Changes to a minibinder against viral initiation factor 4E

The target was eukaryotic initiation factor 4E from Organic Lake phycodnavirus 1.

Target sequence: MDPNEYKLDIDWMFYIHLQSSSAWGIESYYPILKLENLKDLVLISREMNFELMKKTLFFFMKGKIKPMWEDEHNCQGGGFSFKISNKQIEPLWKKILFLLIGGTITKDKEVNDHITGISLSPKKSFCILKIWMKTCKYVNAGVFIDIEGLDKKTCLFKPHGKE

Starting binder: NFSFDLSDENGVEKLEALMEEFDDMSEDEFKAIFRDKAKKEPLLKLLKKLQSGDEEFFDKFFSDDGELFEKYFNSDLDDFDDLFDRDR

Computed backbone of the complex, before any changes:
Amino acid sequence: MDPNEYKLDIDWMFYIHLQSSSAWGIESYYPILKLENLKDLVLISREMNFELMKKTLFFFMKGKIKPMWEDEHNCQGGGFSFKISNKQIEPLWKKILFLLIGGTITKDKEVNDHITGISLSPKKSFCILKIWMKTCKYVNAGVFIDIEGLDKKTCLFKPHGKE
Amino acid sequence: NFSFDLSDENGVEKLEALMEEFDDMSEDEFKAIFRDKAKKEPLLKLLKKLQSGDEEFFDKFFSDDGELFEKYFNSDLDDFDDLFDRDR
Repeated sequence: MDPNEYKLDIDWMFYIHLQSSSAWGIESYYPILKLENLKDLVLISREMNFELMKKTLFFFMKGKIKPMWEDEHNCQGGGFSFKISNKQIEPLWKKILFLLIGGTITKDKEVNDHITGISLSPKKSFCILKIWMKTCKYVNAGVFIDIEGLDKKTCLFKPHGKE
Repeated sequence: NFSFDLSDENGVEKLEALMEEFDDMSEDEFKAIFRDKAKKEPLLKLLKKLQSGDEEFFDKFFSDDGELFEKYFNSDLDDFDDLFDRDR
């Protein structure tokens, strides 16, 4: 199989931020891998695991959008935060990421066009998966398809910068 | 262009099948993919090191005056097998 024949519609960038870092300027986000084609999804699928997720914050952003609320594509928007148990996080987050990359996490093309990225933040006993939006127009997680393990009833939407 | 045909009816099943194909890829084929990408994205090698749980390396890499950082950006990948943890 020639993976180069399977280029993504939109490139994505994978960043990490050290959980122990108190710095939040752009220089504290490490651009690990540009996702351009199917081979890059293989890398994510085979290399990412729960042990790494316990040490870092993961960010996957469309194109050149920075993983920061100050970015022009994020600053007027917000995020859908989902609480995911540690038992479910490993198979679930990759599935969600790949649905986002494929543009099918929602049936609504307009909603999809307003997604800027996704982040994964470890907590003591669970992980927060946040879908980043360019706008606050869509505040109900009902816009996303149903996915086993993704509880839309307890999802919170908040404008960026209102932590 | 690449697009998952992930229609709502069968999209999750198709994705799960695709991810199984990713897992079934041979180690040699996977290592070749990793090696090729790491030539363009040197920080990808950091991902392998973070996965190994080497906290001393991790702390030094991000607090170093740049020596360890440059080592991994400029390293030759011919010793590539040293990056893989077989216990993963």

All structures were modeled, and every statement about binding is a prediction from those models, not a measurement.

1. F22L+E27I+K37Y in the starting binder was computed to be strongly unfavorable. No reliable complex emerged. In the parent, F22 lay against target L38, L41, V42 and F98, E27 paired with target R46, and K37 formed salt bridges with target E36 and D40. Losing an aromatic ring and these charge pairs together may have removed several anchors.

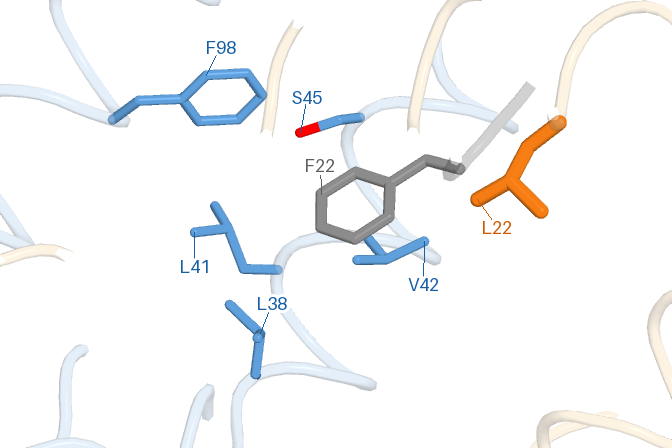
F22L beside target L38, V42 and F98, with the old side chain gray, the new one orange and target residues blue. These views use one predicted model apiece and draw its polar contacts as dashes; some don't hold up in repeat predictions, and the text doesn't count them.

2. With F2N+F22I+S26G, predicted binding was much weaker, and the binder could not be placed with confidence. Binder F2 had rested on target Y6, K7, L8 and L38, a partly nonpolar site probably ill suited to asparagine. The F22 ring was also lost, whereas S26 had only grazed target R46. The individual effects were not separable.

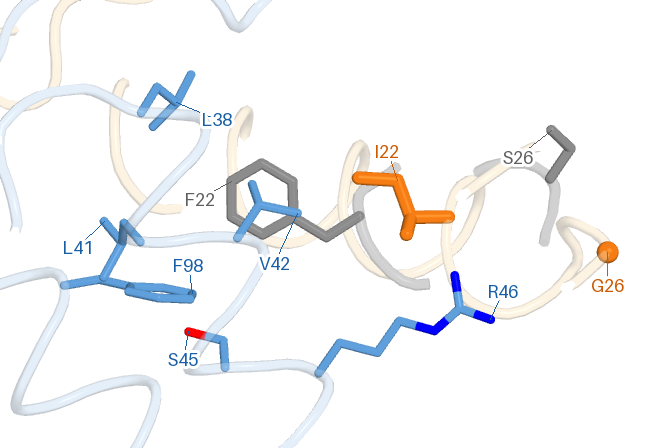
F22I and S26G near target V42, S45, R46 and F98.

3. L15F+F34L+E41V also gave far weaker predicted binding, with no dependable bound structure. Binder L15 had fitted against target K95, F98 and L99, where phenylalanine may have been too bulky. F34 had covered target L43 and E47, which leucine might reach less well. E41 had made only marginal contact.

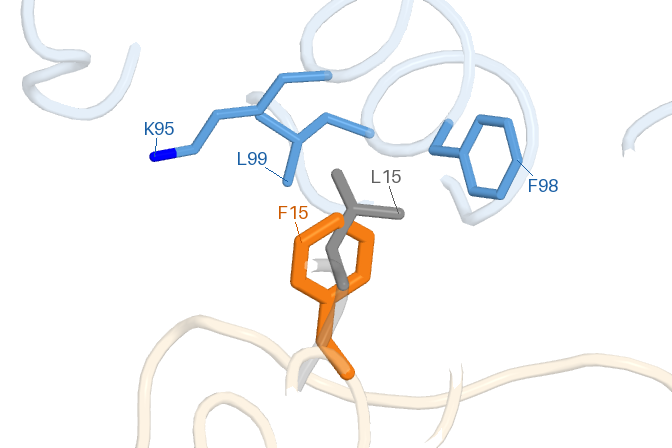
L15F with target K95, F98 and L99.

4. S3R+V12L+E16D was computed to be favorable, and this candidate became the parent. Binder V12 had scarcely reached target K95, but the longer L12 met target L99, a plausible hydrophobic gain. D16 preserved the salt bridge to target K95, and R3 found no steady partner. Elsewhere, binder M19 and L47 gained contacts, while binder L18 left target L38.

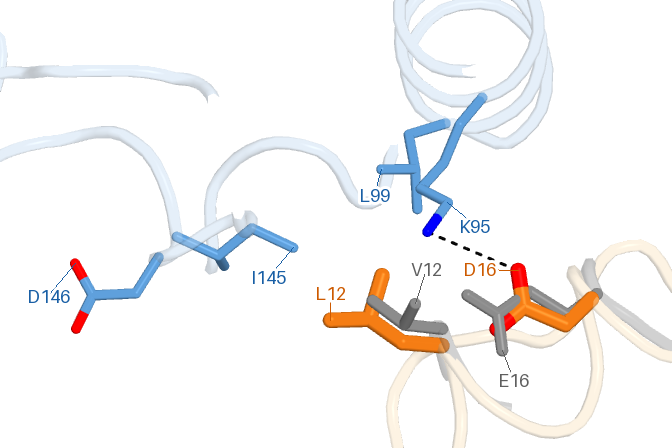
V12L and E16D with target K95, L99 and I145.

5. L6P+L43K+F62I left predicted binding essentially unchanged, and the parent was kept. P6 retained target T104 but lost L99, while K43 retained target I32 but lost P31. I62 largely gave up the packing of F62 against target L18 and Y30. The lost contacts therefore appeared dispensable in this parent.

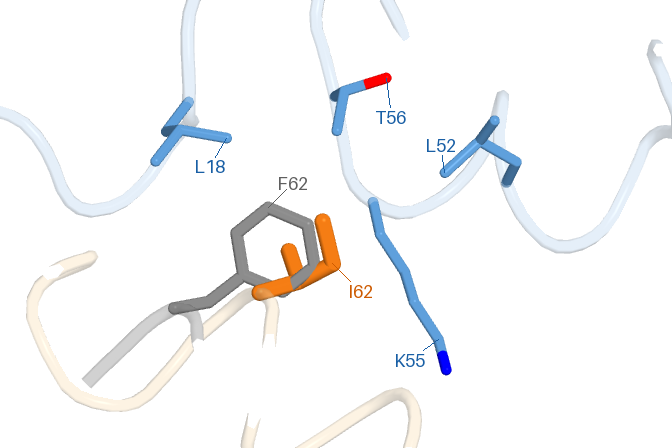
F62I near target L18, L52 and K55, with the old binder laid onto the new pose.

6. Predicted binding fell sharply with L15A+D23W+E41A, and no trustworthy placement was found. Alanine removed most of the side chain that had contacted target K95, F98 and L99, possibly leaving a gap. Binder D23 and E41 had been peripheral, although a bulky tryptophan near target S45 and R46 could also have interfered.

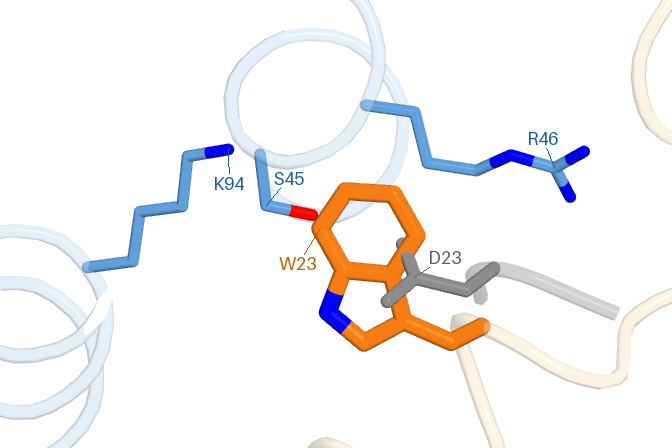
D23W near target S45, R46 and K94.

7. F4W+F34I+L46Q was computed to be highly unfavorable, and the binder shifted. W4 lay against target L8, L38 and L41 instead of F98, while binder F2 lost target L38, suggesting that the larger ring displaced its neighbor. I34 still touched target L43 and E47, and Q46 lost the faint contacts of the leucine it replaced.

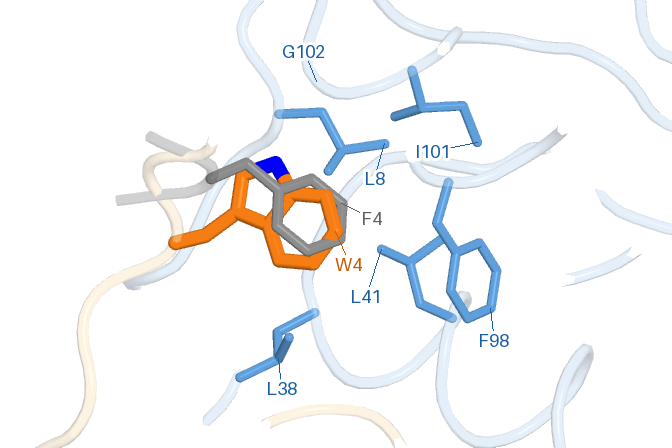
F4W among target L8, L38, L41 and F98.

8. For F2M+F4L+L43Y, predicted binding was weaker. M2 kept target L38 but lost Y6, and L4 had no stable contact where F4 had met target F98. Y43 added target Y30 to the existing contacts with P31 and I32. That wider coverage apparently did not offset the removal of both rings near the binder's N terminus.

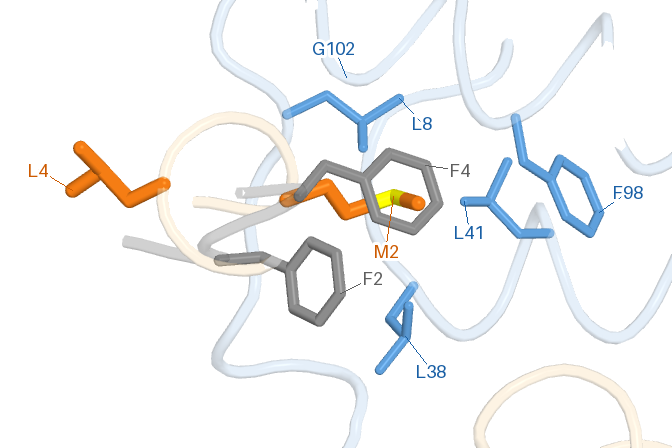
F2M and F4L near target L38 and F98, with the old binder superposed on the new pose.

9. F4L+F30Y+F62V was computed to be roughly neutral and was not carried forward. Y30 preserved the packing on target V42, L43, R46 and E47 and added a hydrogen bond to E47. L4 touched target G102 instead of F98, and V62 largely withdrew from the surface. Gains and losses may have canceled, or each may have been small.

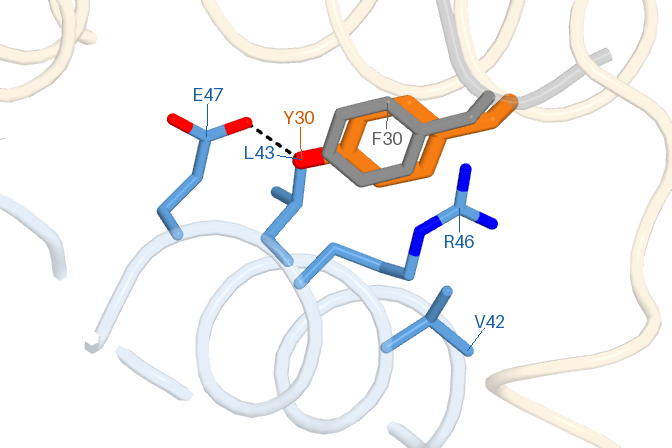
F30Y with target V42, L43, R46 and E47.

10. L6M+L44K+F62P made predicted binding much weaker and left the bound arrangement uncertain. Binder L44 had packed against target L33, where a charge could be costly, and proline at position 62 may have disrupted the fourth helix. Both seemed likelier causes than the conservative replacement of L6, which had contacted target L99 and T104.

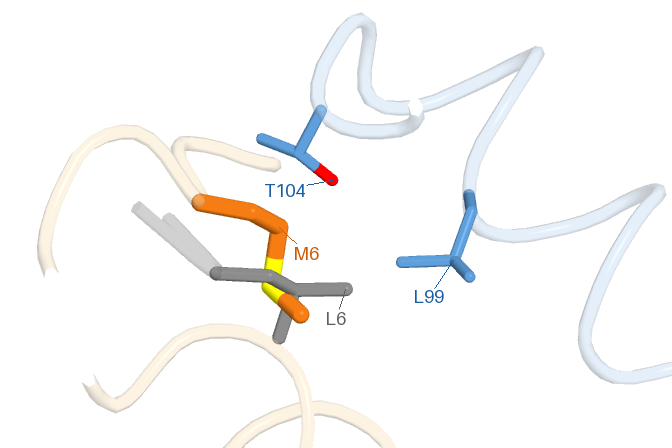
L6M beside target L99 and T104.

11. With L15V+L43K+Q51K, predicted binding was stronger, giving a new parent. K51 replaced the hydrogen bonds of Q51 to target E47 with a salt bridge. V15 kept target K95, F98 and L99 despite its smaller size, and K43 kept target I32. Binder L6 lost its contacts. The new charge pair was a plausible source of the gain, but was not tested alone.

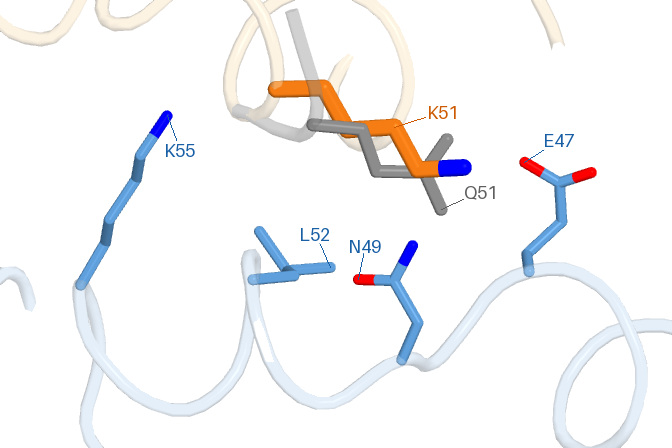
Q51K with target E47, N49 and L52.

12. F2H+F22N+F58N was computed to be unfavorable, and the binder changed position. H2 hydrogen bonded to target Y6 but lost the packing of F2 on target L8, L38, L41 and I101. N22 hydrogen bonded to target S45 while giving up L41, V42 and F98, and N58 no longer packed against target L18 and Y30. Polar bonds seemed a poor exchange for these aromatic contacts.

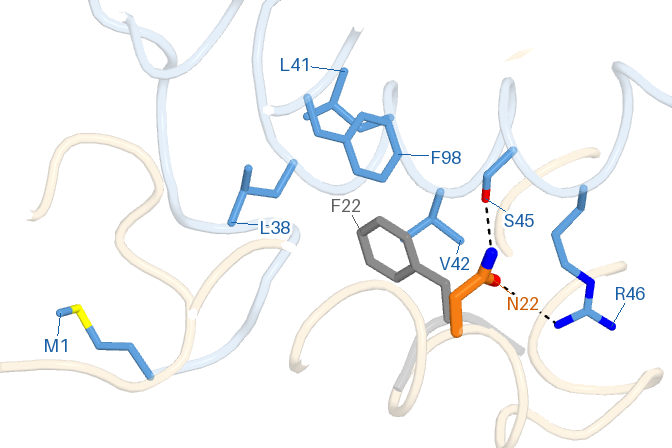
F22N among target L41, V42, S45, R46 and F98.

13. Weaker predicted binding followed R3S+I33L+K37A. Alanine removed the salt bridges from binder K37 to target E36 and D40, along with its hydrogen bond to the backbone of target K34. Binder L33 kept target K39 and V42 but lost L43, and S3 made only glancing contact. Loss of the lysine network was the most likely explanation.

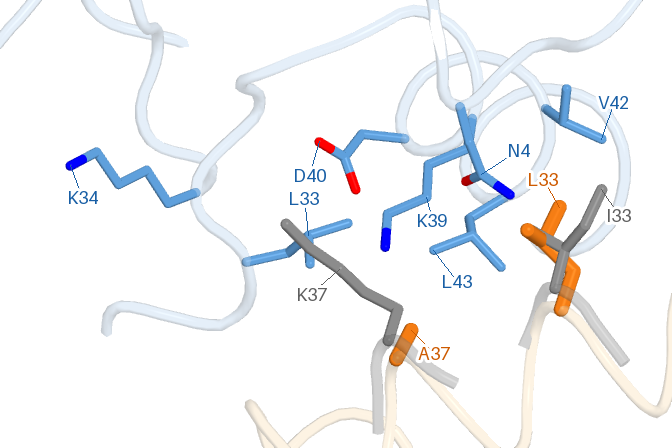
K37A and I33L near target K34, K39, D40 and L43.

14. N1S+F22I+F30Y made little difference to predicted binding, so the parent stayed. I22 retained target V42, S45 and F98 and the backbone hydrogen bond to R46, while binder Y30 again bonded to target E47. Position 1 contributed little in either form. This tolerance suggested that F22I alone did not explain candidate 2, although the parents differed.

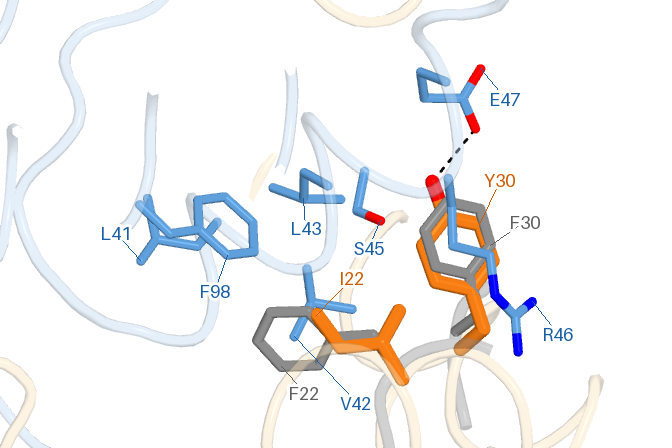
F22I and F30Y with target V42, R46, E47 and F98.

15. V15N+K51M+E55Q weakened predicted binding and moved the binder. M51 traded the salt bridge with target E47 for contacts with target M48, N49 and L52. N15 placed a polar amide against nonpolar target F98 and L99, and position 55 remained peripheral. Either the lost charge pair or the polar group on that hydrophobic patch could have been responsible.

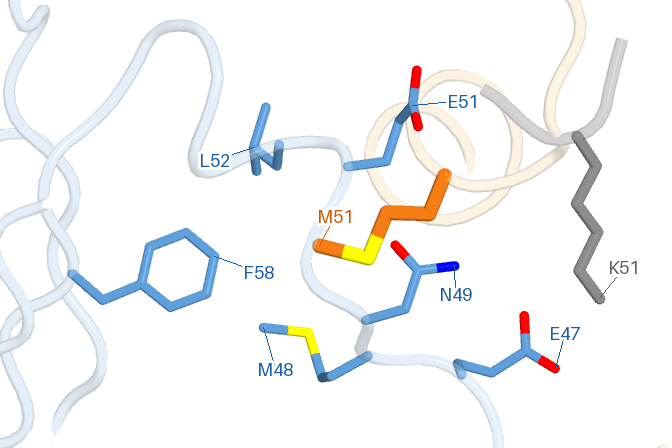
K51M near target E47, M48, N49 and L52, with the old binder overlaid on the new pose.

16. L6P+F34Y+K49Y was computed to be favorable and became the parent. L6 had lacked a steady partner, whereas P6 rested on target K107 and K109. Binder N1 also gained target L8 and D9, and L12 gained target I145. Y34 kept target L43 but lost E47, and Y49 made no lasting contact. A repositioned N-terminal loop may have helped, although L6P had also appeared in the neutral candidate 5.

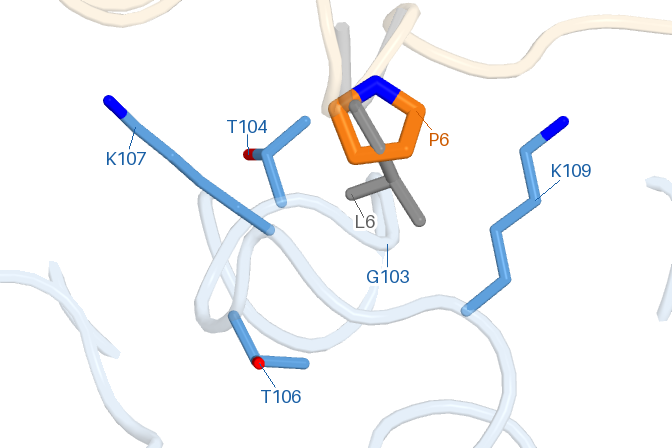
L6P near target T104, K107 and K109, with the old binder laid onto the new pose.

17. For R3S+K37A+F69L, predicted binding was far weaker, and the pose shifted. A37 again lost the salt bridges to target E36 and D40, and L69 only brushed target Y30, where F69 had packed against both L18 and Y30. A new hydrogen bond from S3 to target D9 evidently did not compensate. Because R3S accompanied K37A both times, the lysine's importance remained an inference.

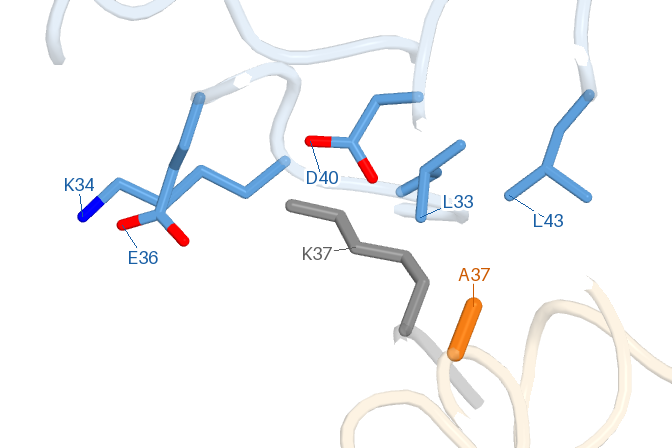
K37A with target L33, K34, E36, D40 and L43.

Candidate 16 was the best design, with much stronger predicted binding than the starting binder. It combined S3R+V12L+E16D, L15V+L43K+Q51K and L6P+F34Y+K49Y.

Final binder: NFRFDPSDENGLEKVDALMEEFDDMSEDEFKAIYRDKAKKEPKLKLLKYLKSGDEEFFDKFFSDDGELFEKYFNSDLDDFDDLFDRDR

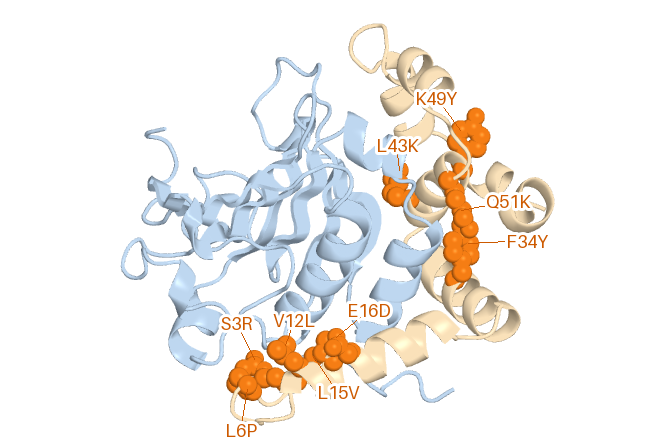
The final complex, with the target pale blue, the binder pale orange and side chains that differ from the start as orange spheres.

Overall, the predictions favored hydrophobic packing supported by matched charges, although every change was tested in combination. They favored lysine at binder position 37, facing target E36 and D40, and at 51, facing target E47. Either acidic residue at 16 paired with target K95.

For packing, they favored phenylalanine at binder positions 2 and 4 near target L38, leucine at 12 and a medium aliphatic residue at 15 against target L99, and a large hydrophobic residue at 22 against target V42 and F98. Phenylalanine or tyrosine suited positions 30 and 34 over target L43. Proline at 6 and lysine at 43 were accepted, as were isoleucine and valine at 62.

The predictions disfavored candidates that removed binder K37, put polar residues at 2, 15 or 22, used alanine or phenylalanine at 15, or placed tryptophan at 4. The same held for the candidate combining a charge at 44 with proline in the fourth helix.